Researcher: A lone tryptophan stands out in this binding site, on a methyltransferase domain-containing protein from Streptomyces.

The target sequence is: MDVGAGTGRDAAALARRGYQVVAAEPVRELREVAQRLHSSEDIRWAEDSLPELSRLEGAFELTLLSAVWMHLPPTARGQAMKRLAALLAPSGLLVVSLRRGAPPTDRVMSDVPAEEVVRDAQQAGLQLVRLVEEGADRLGRAEVWWQTVALRKGEA

The starting 68-residue minibinder is: SFPDDDDDEDMEKLLEEVLKLFEEIKKDGSFSDKQMDKFFEAVMKYLKGRREQKDDETEPLQIFIKIN

Co-folded model of the target and the binder:
């Protein structure tokens, strides 16, 4: 079974290019399988999850999150953003991609607008750099569309 | 399978482009609009391609990167 299809494959590709990659996977069985599948790559696998990310250390220069934010309960989003901001290096960039539209009925997720993410980020001291939409339908009223936000930490 | 194998190689190339452009921004020390436009265009291509390749567009991605 393919355990590392998403984050695992991307993390492995990055590690092969010489980047220092940290992958957070709280579920032990999934983490252990991914570690075995990608044992030859320089990937640090952390037992960690949003909103805490308490085991991650250091300053990351680029953080990519896609299809993650809408799974956070509303009460955890501020804490999550403050933690992500703290984990960024000076001038570091956080990219968050959001699925917009009615949540699938078979998933626990919310429709979170980019404006809310930007508000949380600004309260955590990050600056909005880019906000882009894609996936609009025939007349710009898509049932599902995506918003992607790039947020920057100031210089030290 | 044919499309899936080709898609994996294409996705790796898209991700490599994202990182290459980010490294250029980091080395310049500037965050000019032009550089950010190119970088973000690469990010959008990567994320869109990832969603289109997977049957489950809600598959999460969370990657934390240090560049030396």

Modeller: The structures and binding effects are all model predictions, so experiments might show something different. The binder meets the target with two helices, a loop and a strand.

Researcher: In binder helix 2, L47 only grazes target S66, S97 and T148. Is L47F an upgrade or a downgrade?

Modeller: A predicted upgrade, and it becomes the working design. Phenylalanine settles against those residues and target L64, L65 and V95, probably filling a largely hydrophobic space that leucine leaves open.

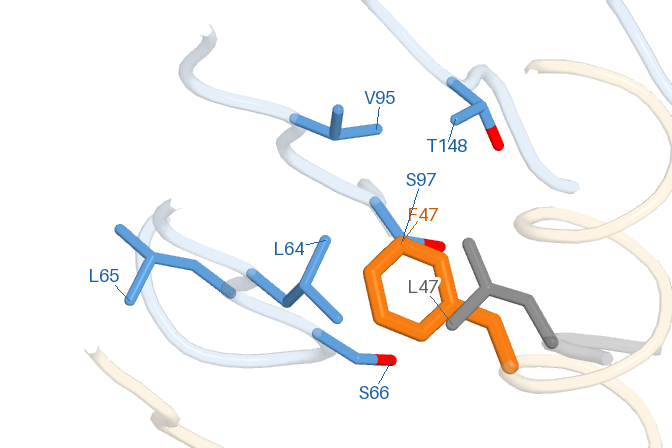
L47F (old side chain gray, new orange) with target L64, L65, S66, V95, S97 and T148 in blue. Dashes in these pictures mark polar contacts in a single prediction; the text follows the consensus of the predictions, so the two can differ.

Researcher: Binder loop residue D4 has no stable target contact. Does D4E undermine the working design?

Modeller: No, it keeps pace in the predictions. The longer acid finds no partner either. Mutations that merely tie, like this one, are not carried forward.

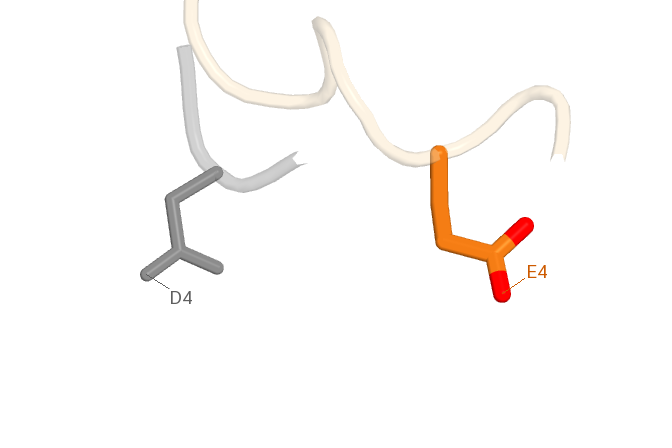
D4E, with the old binder overlaid on the new pose and no target residue nearby.

Researcher: F39, in helix 2, rests against target L62 and L93. Would F39Y hurt the binder's grip?

Modeller: Yes, it is expected to weaken binding, so F39 stays. Tyrosine keeps target L93 but loses L62. Its hydroxyl probably sits poorly among leucine side chains, which offer no hydrogen bond.

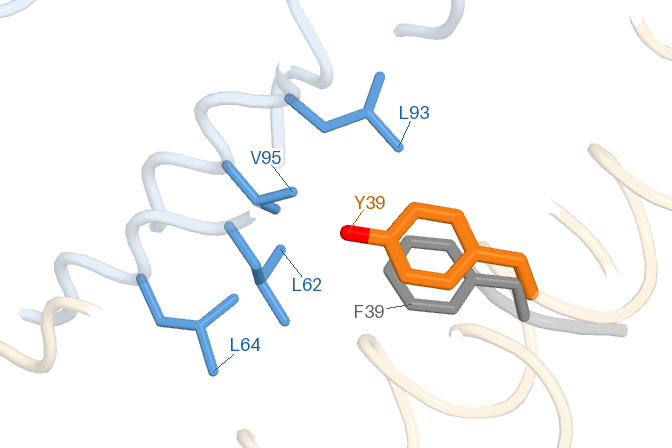
F39Y with target L62, L64, L93 and V95.

Researcher: On the same helix, R51 forms a salt bridge with target E134, hydrogen-bonds to S97 and leans on the tryptophan, W146. Does R51M raise, lower or preserve binding?

Modeller: It lowers predicted binding sharply and is dropped. Methionine still touches target W146 but loses the polar interactions, and binder D56 parts from target R107. Greasy contact apparently cannot replace arginine's charged tip.

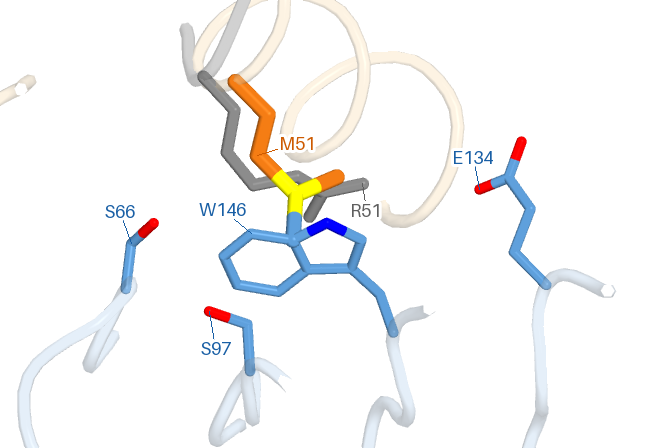
R51M with target S66, S97, E134 and W146.

Researcher: E16, in helix 1, lies against target R17 and pairs with its charge. Is the E16Q mutant predicted to bind more strongly?

Modeller: No, it appears comparable. Neutral glutamine keeps the contact without the salt bridge, suggesting that this charge pair adds little.

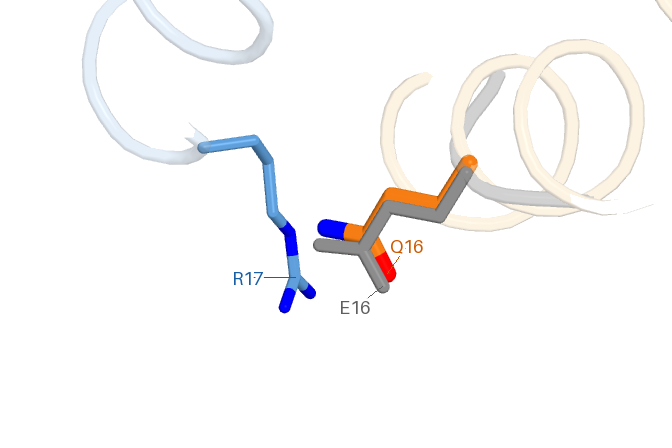
E16Q with target R17.

Researcher: F31, in the loop between the helices, touches target L93 and R152. Is F31H a step up or down?

Modeller: Neither; the predictions show a sideways move. Histidine only brushes target R152, so the phenyl ring seems dispensable. Binder R51 also loses its hydrogen bond to target S97, hinting that its salt bridge matters more.

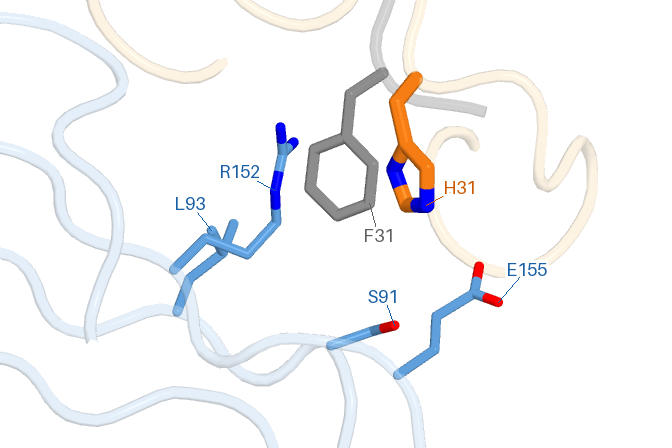
F31H with target S91, L93, R152 and E155.

Researcher: The binder's terminal N68 hydrogen-bonds to target Q20 and the backbone of G18. Does N68T undercut the working design?

Modeller: No, modelled binding stays level. Threonine trades those bonds for simple contact with target Q20. Hydrogen bonds at a mobile chain end may be worth little.

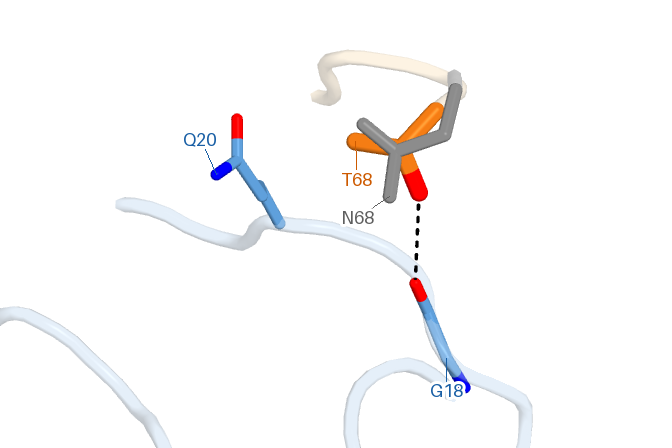
N68T with target G18 and Q20.

Researcher: In the loop after helix 2, D56 pairs with target R107. Would D56F loosen the binder's hold?

Modeller: No, binding is expected to hold steady. The ring meets target A5 and G6 instead, while binder E57 loses target R99 and W146. New hydrogen bonds from binder E59 and P60 to target T7 may help offset the losses.

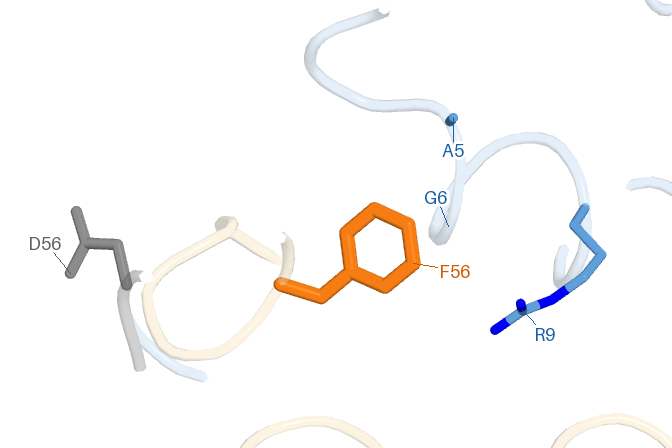
D56F with target A5, G6 and R9, the old binder overlaid on the new pose.

Researcher: On the binder's strand, L61 touches target T7 and S66, bonding backbone to backbone with the latter. Does L61I raise, lower or preserve binding?

Modeller: It preserves predicted binding. Isoleucine keeps those contacts, probably because it is similar in size and the backbone bond needs no particular side chain.

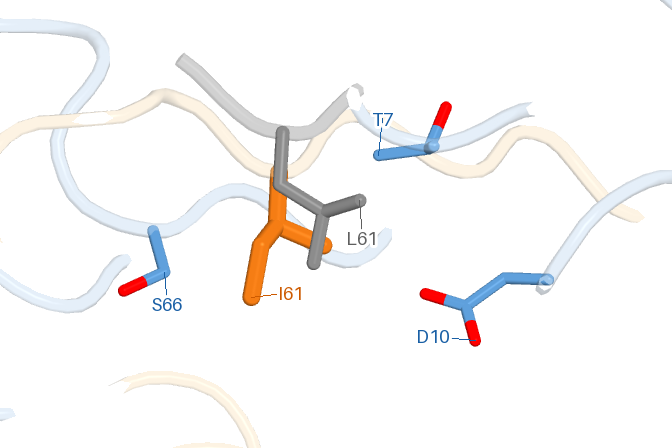
L61I with target T7, D10 and S66.

Researcher: Binder loop residue E57 forms a salt bridge with target R99 and rests on W146. Is E57D predicted to bind more strongly?

Modeller: Yes, it appears to, and it joins L47F in the working design. Aspartate keeps those partners and adds a salt bridge to target R141, despite nearing the like-charged D137. The shorter acid may fit this basic patch better.

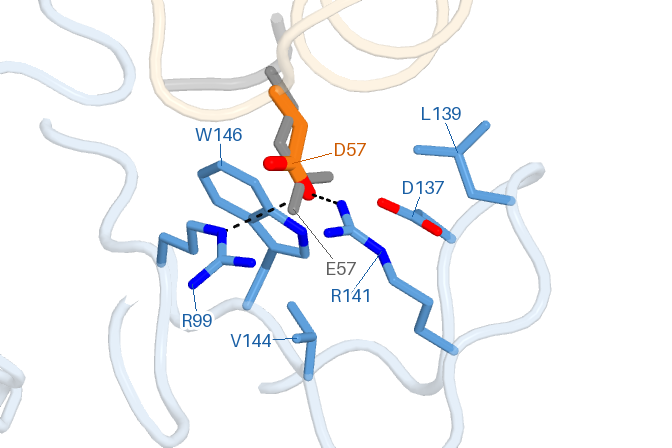
E57D with target R99, D137, R141 and W146.

Researcher: Just past the strand, binder I67 touches target Y19, and its backbone hydrogen-bonds to target E61. Is I67R an upgrade or a downgrade?

Modeller: Neither, as modelled. Arginine lies against target Y19 and hydrogen-bonds to it, but the bond to E61 goes. Gain and loss plausibly cancel.

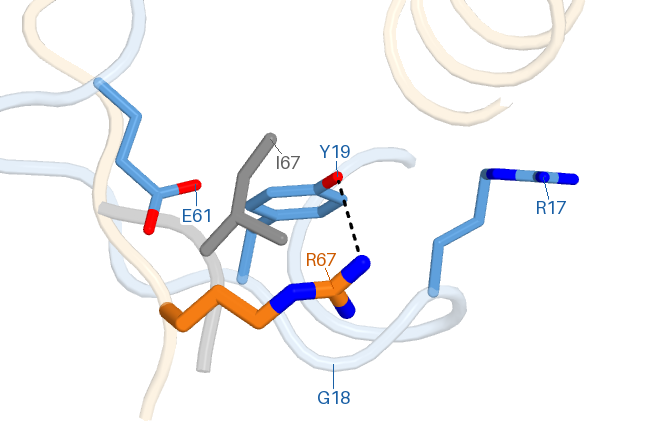
I67R with target R17, G18, Y19 and E61.

Researcher: M44, in helix 2, spans target V132, E134 and T148. Does M44V undermine what the working design does well?

Modeller: No, computed binding keeps pace. The shorter valine reaches only target T148, so methionine's extra reach seems unnecessary here.

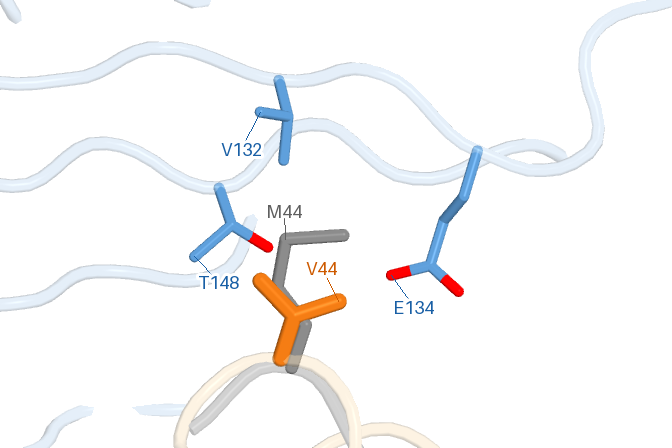
M44V with target V132, E134 and T148.

Researcher: Binder strand residue I63 pairs its backbone with target L64. Would I63L hurt the grip?

Modeller: No, it is predicted to hold. Leucine retains the backbone bond and adds contact with target A11, apparently too little to matter.

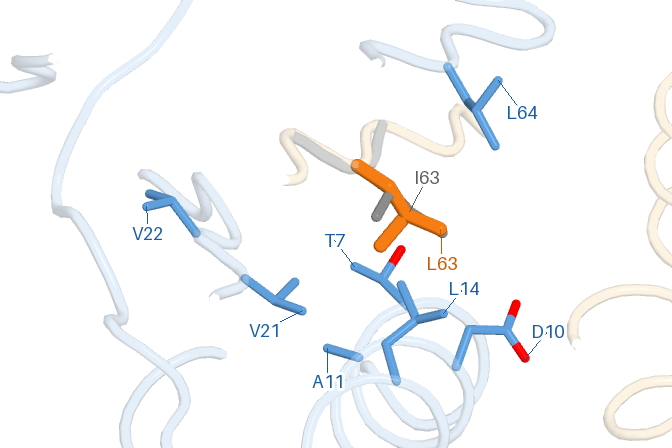
I63L with target residues including A11, L14 and L64.

Researcher: Y46, in helix 2, touches target D10 and hydrogen-bonds to it. Does Y46L strengthen, weaken or preserve binding?

Modeller: It preserves modelled binding. Leucine gives up target D10 and just skims L64. Contacts shift elsewhere, perhaps balancing out: binder D8 loses its salt bridge to target R9, while binder E23 gains one to target R17.

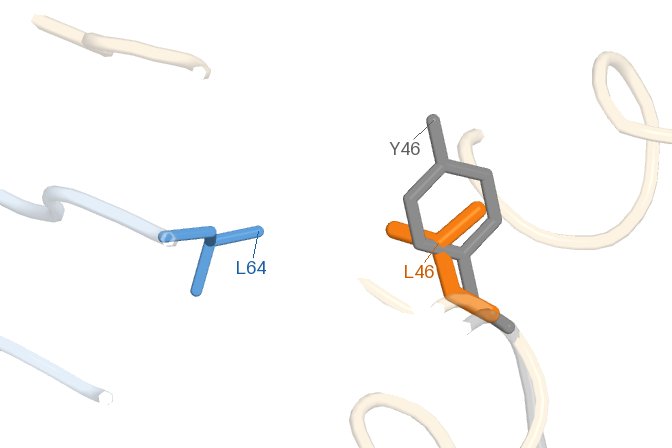
Y46L with target L64, the old binder overlaid on the new pose.

Researcher: Back between the helices, binder F31 now touches only target R152. Is the F31D mutant predicted to bind more tightly?

Modeller: No, it looks comparable. Aspartate replaces the packing with a salt bridge to that arginine. Together with the histidine mutant, this suggests a tolerant position.

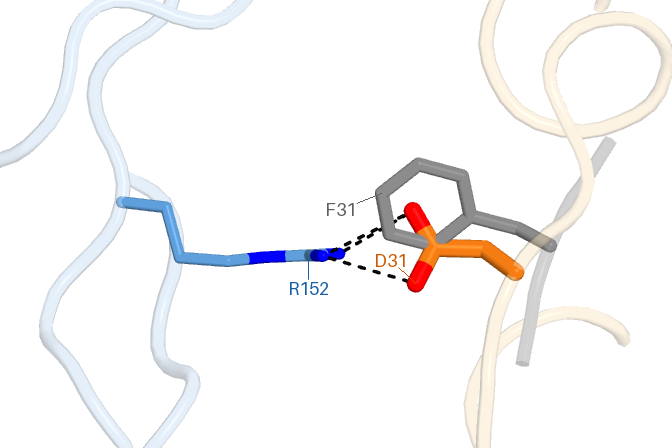
F31D with target R152.

Researcher: F40, in helix 2, covers target R130, V132, T148, V149 and A150. Is F40M an upgrade or a downgrade?

Modeller: A predicted upgrade, and the working design takes it. Methionine keeps all but target V149. Binder R50 gains target G6, while binder V43 and F47 lose some packing. A flexible side chain may sit more comfortably here, but the contacts do not clearly explain the gain.

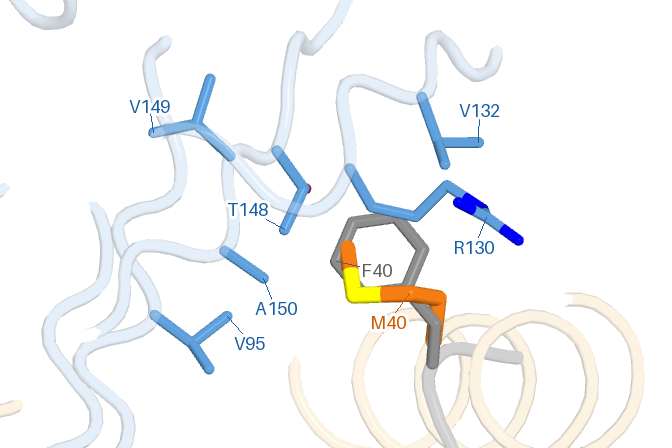
F40M with target V95, R130, V132, T148, V149 and A150.

Researcher: Which design comes out best overall?

Modeller: The one carrying L47F, E57D and F40M. It is predicted to bind far better than the start, with a confidently modelled interface.

Its sequence is: SFPDDDDDEDMEKLLEEVLKLFEEIKKDGSFSDKQMDKFMEAVMKYFKGRREQKDDDTEPLQIFIKIN

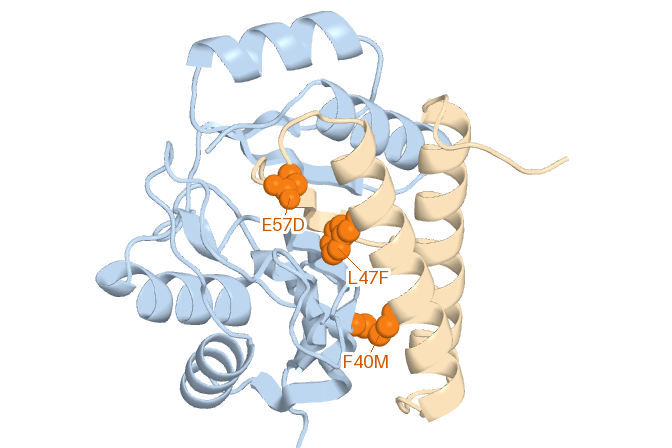
The final complex, target pale blue and binder pale orange, with the side chains changed by F40M, L47F and E57D as orange spheres.

Researcher: What does this target want from a binder?

Modeller: The predictions favor a well-fitted hydrophobic face on binder helix 2: phenylalanine at 47 against target L64 and L65, phenylalanine at 39 against target L62 and L93, and methionine at 40 over target V132 and A150. Bulk alone is no guide, since a ring helps at 47 while replacing one helps at 40.

Around target W146, they favor complementary charges: binder R51 facing target E134, and the short acid D57 facing target R99. The bridge from that aspartate to target R141 is absent from the final complex, so it is an uncertain basis for design.

The binder's strand pairs with the target backbone and accepts similar aliphatic side chains at 61 and 63. Binder F64 and I65 make extensive contacts too, though no mutant tests them. Binder positions 4, 16, 31, 44, 46, 56, 67 and 68 tolerate the individual mutations tried, without predicted gain. What the predictions warn against is adding a hydroxyl at 39 and, above all, trading the arginine at 51 for an uncharged side chain such as methionine.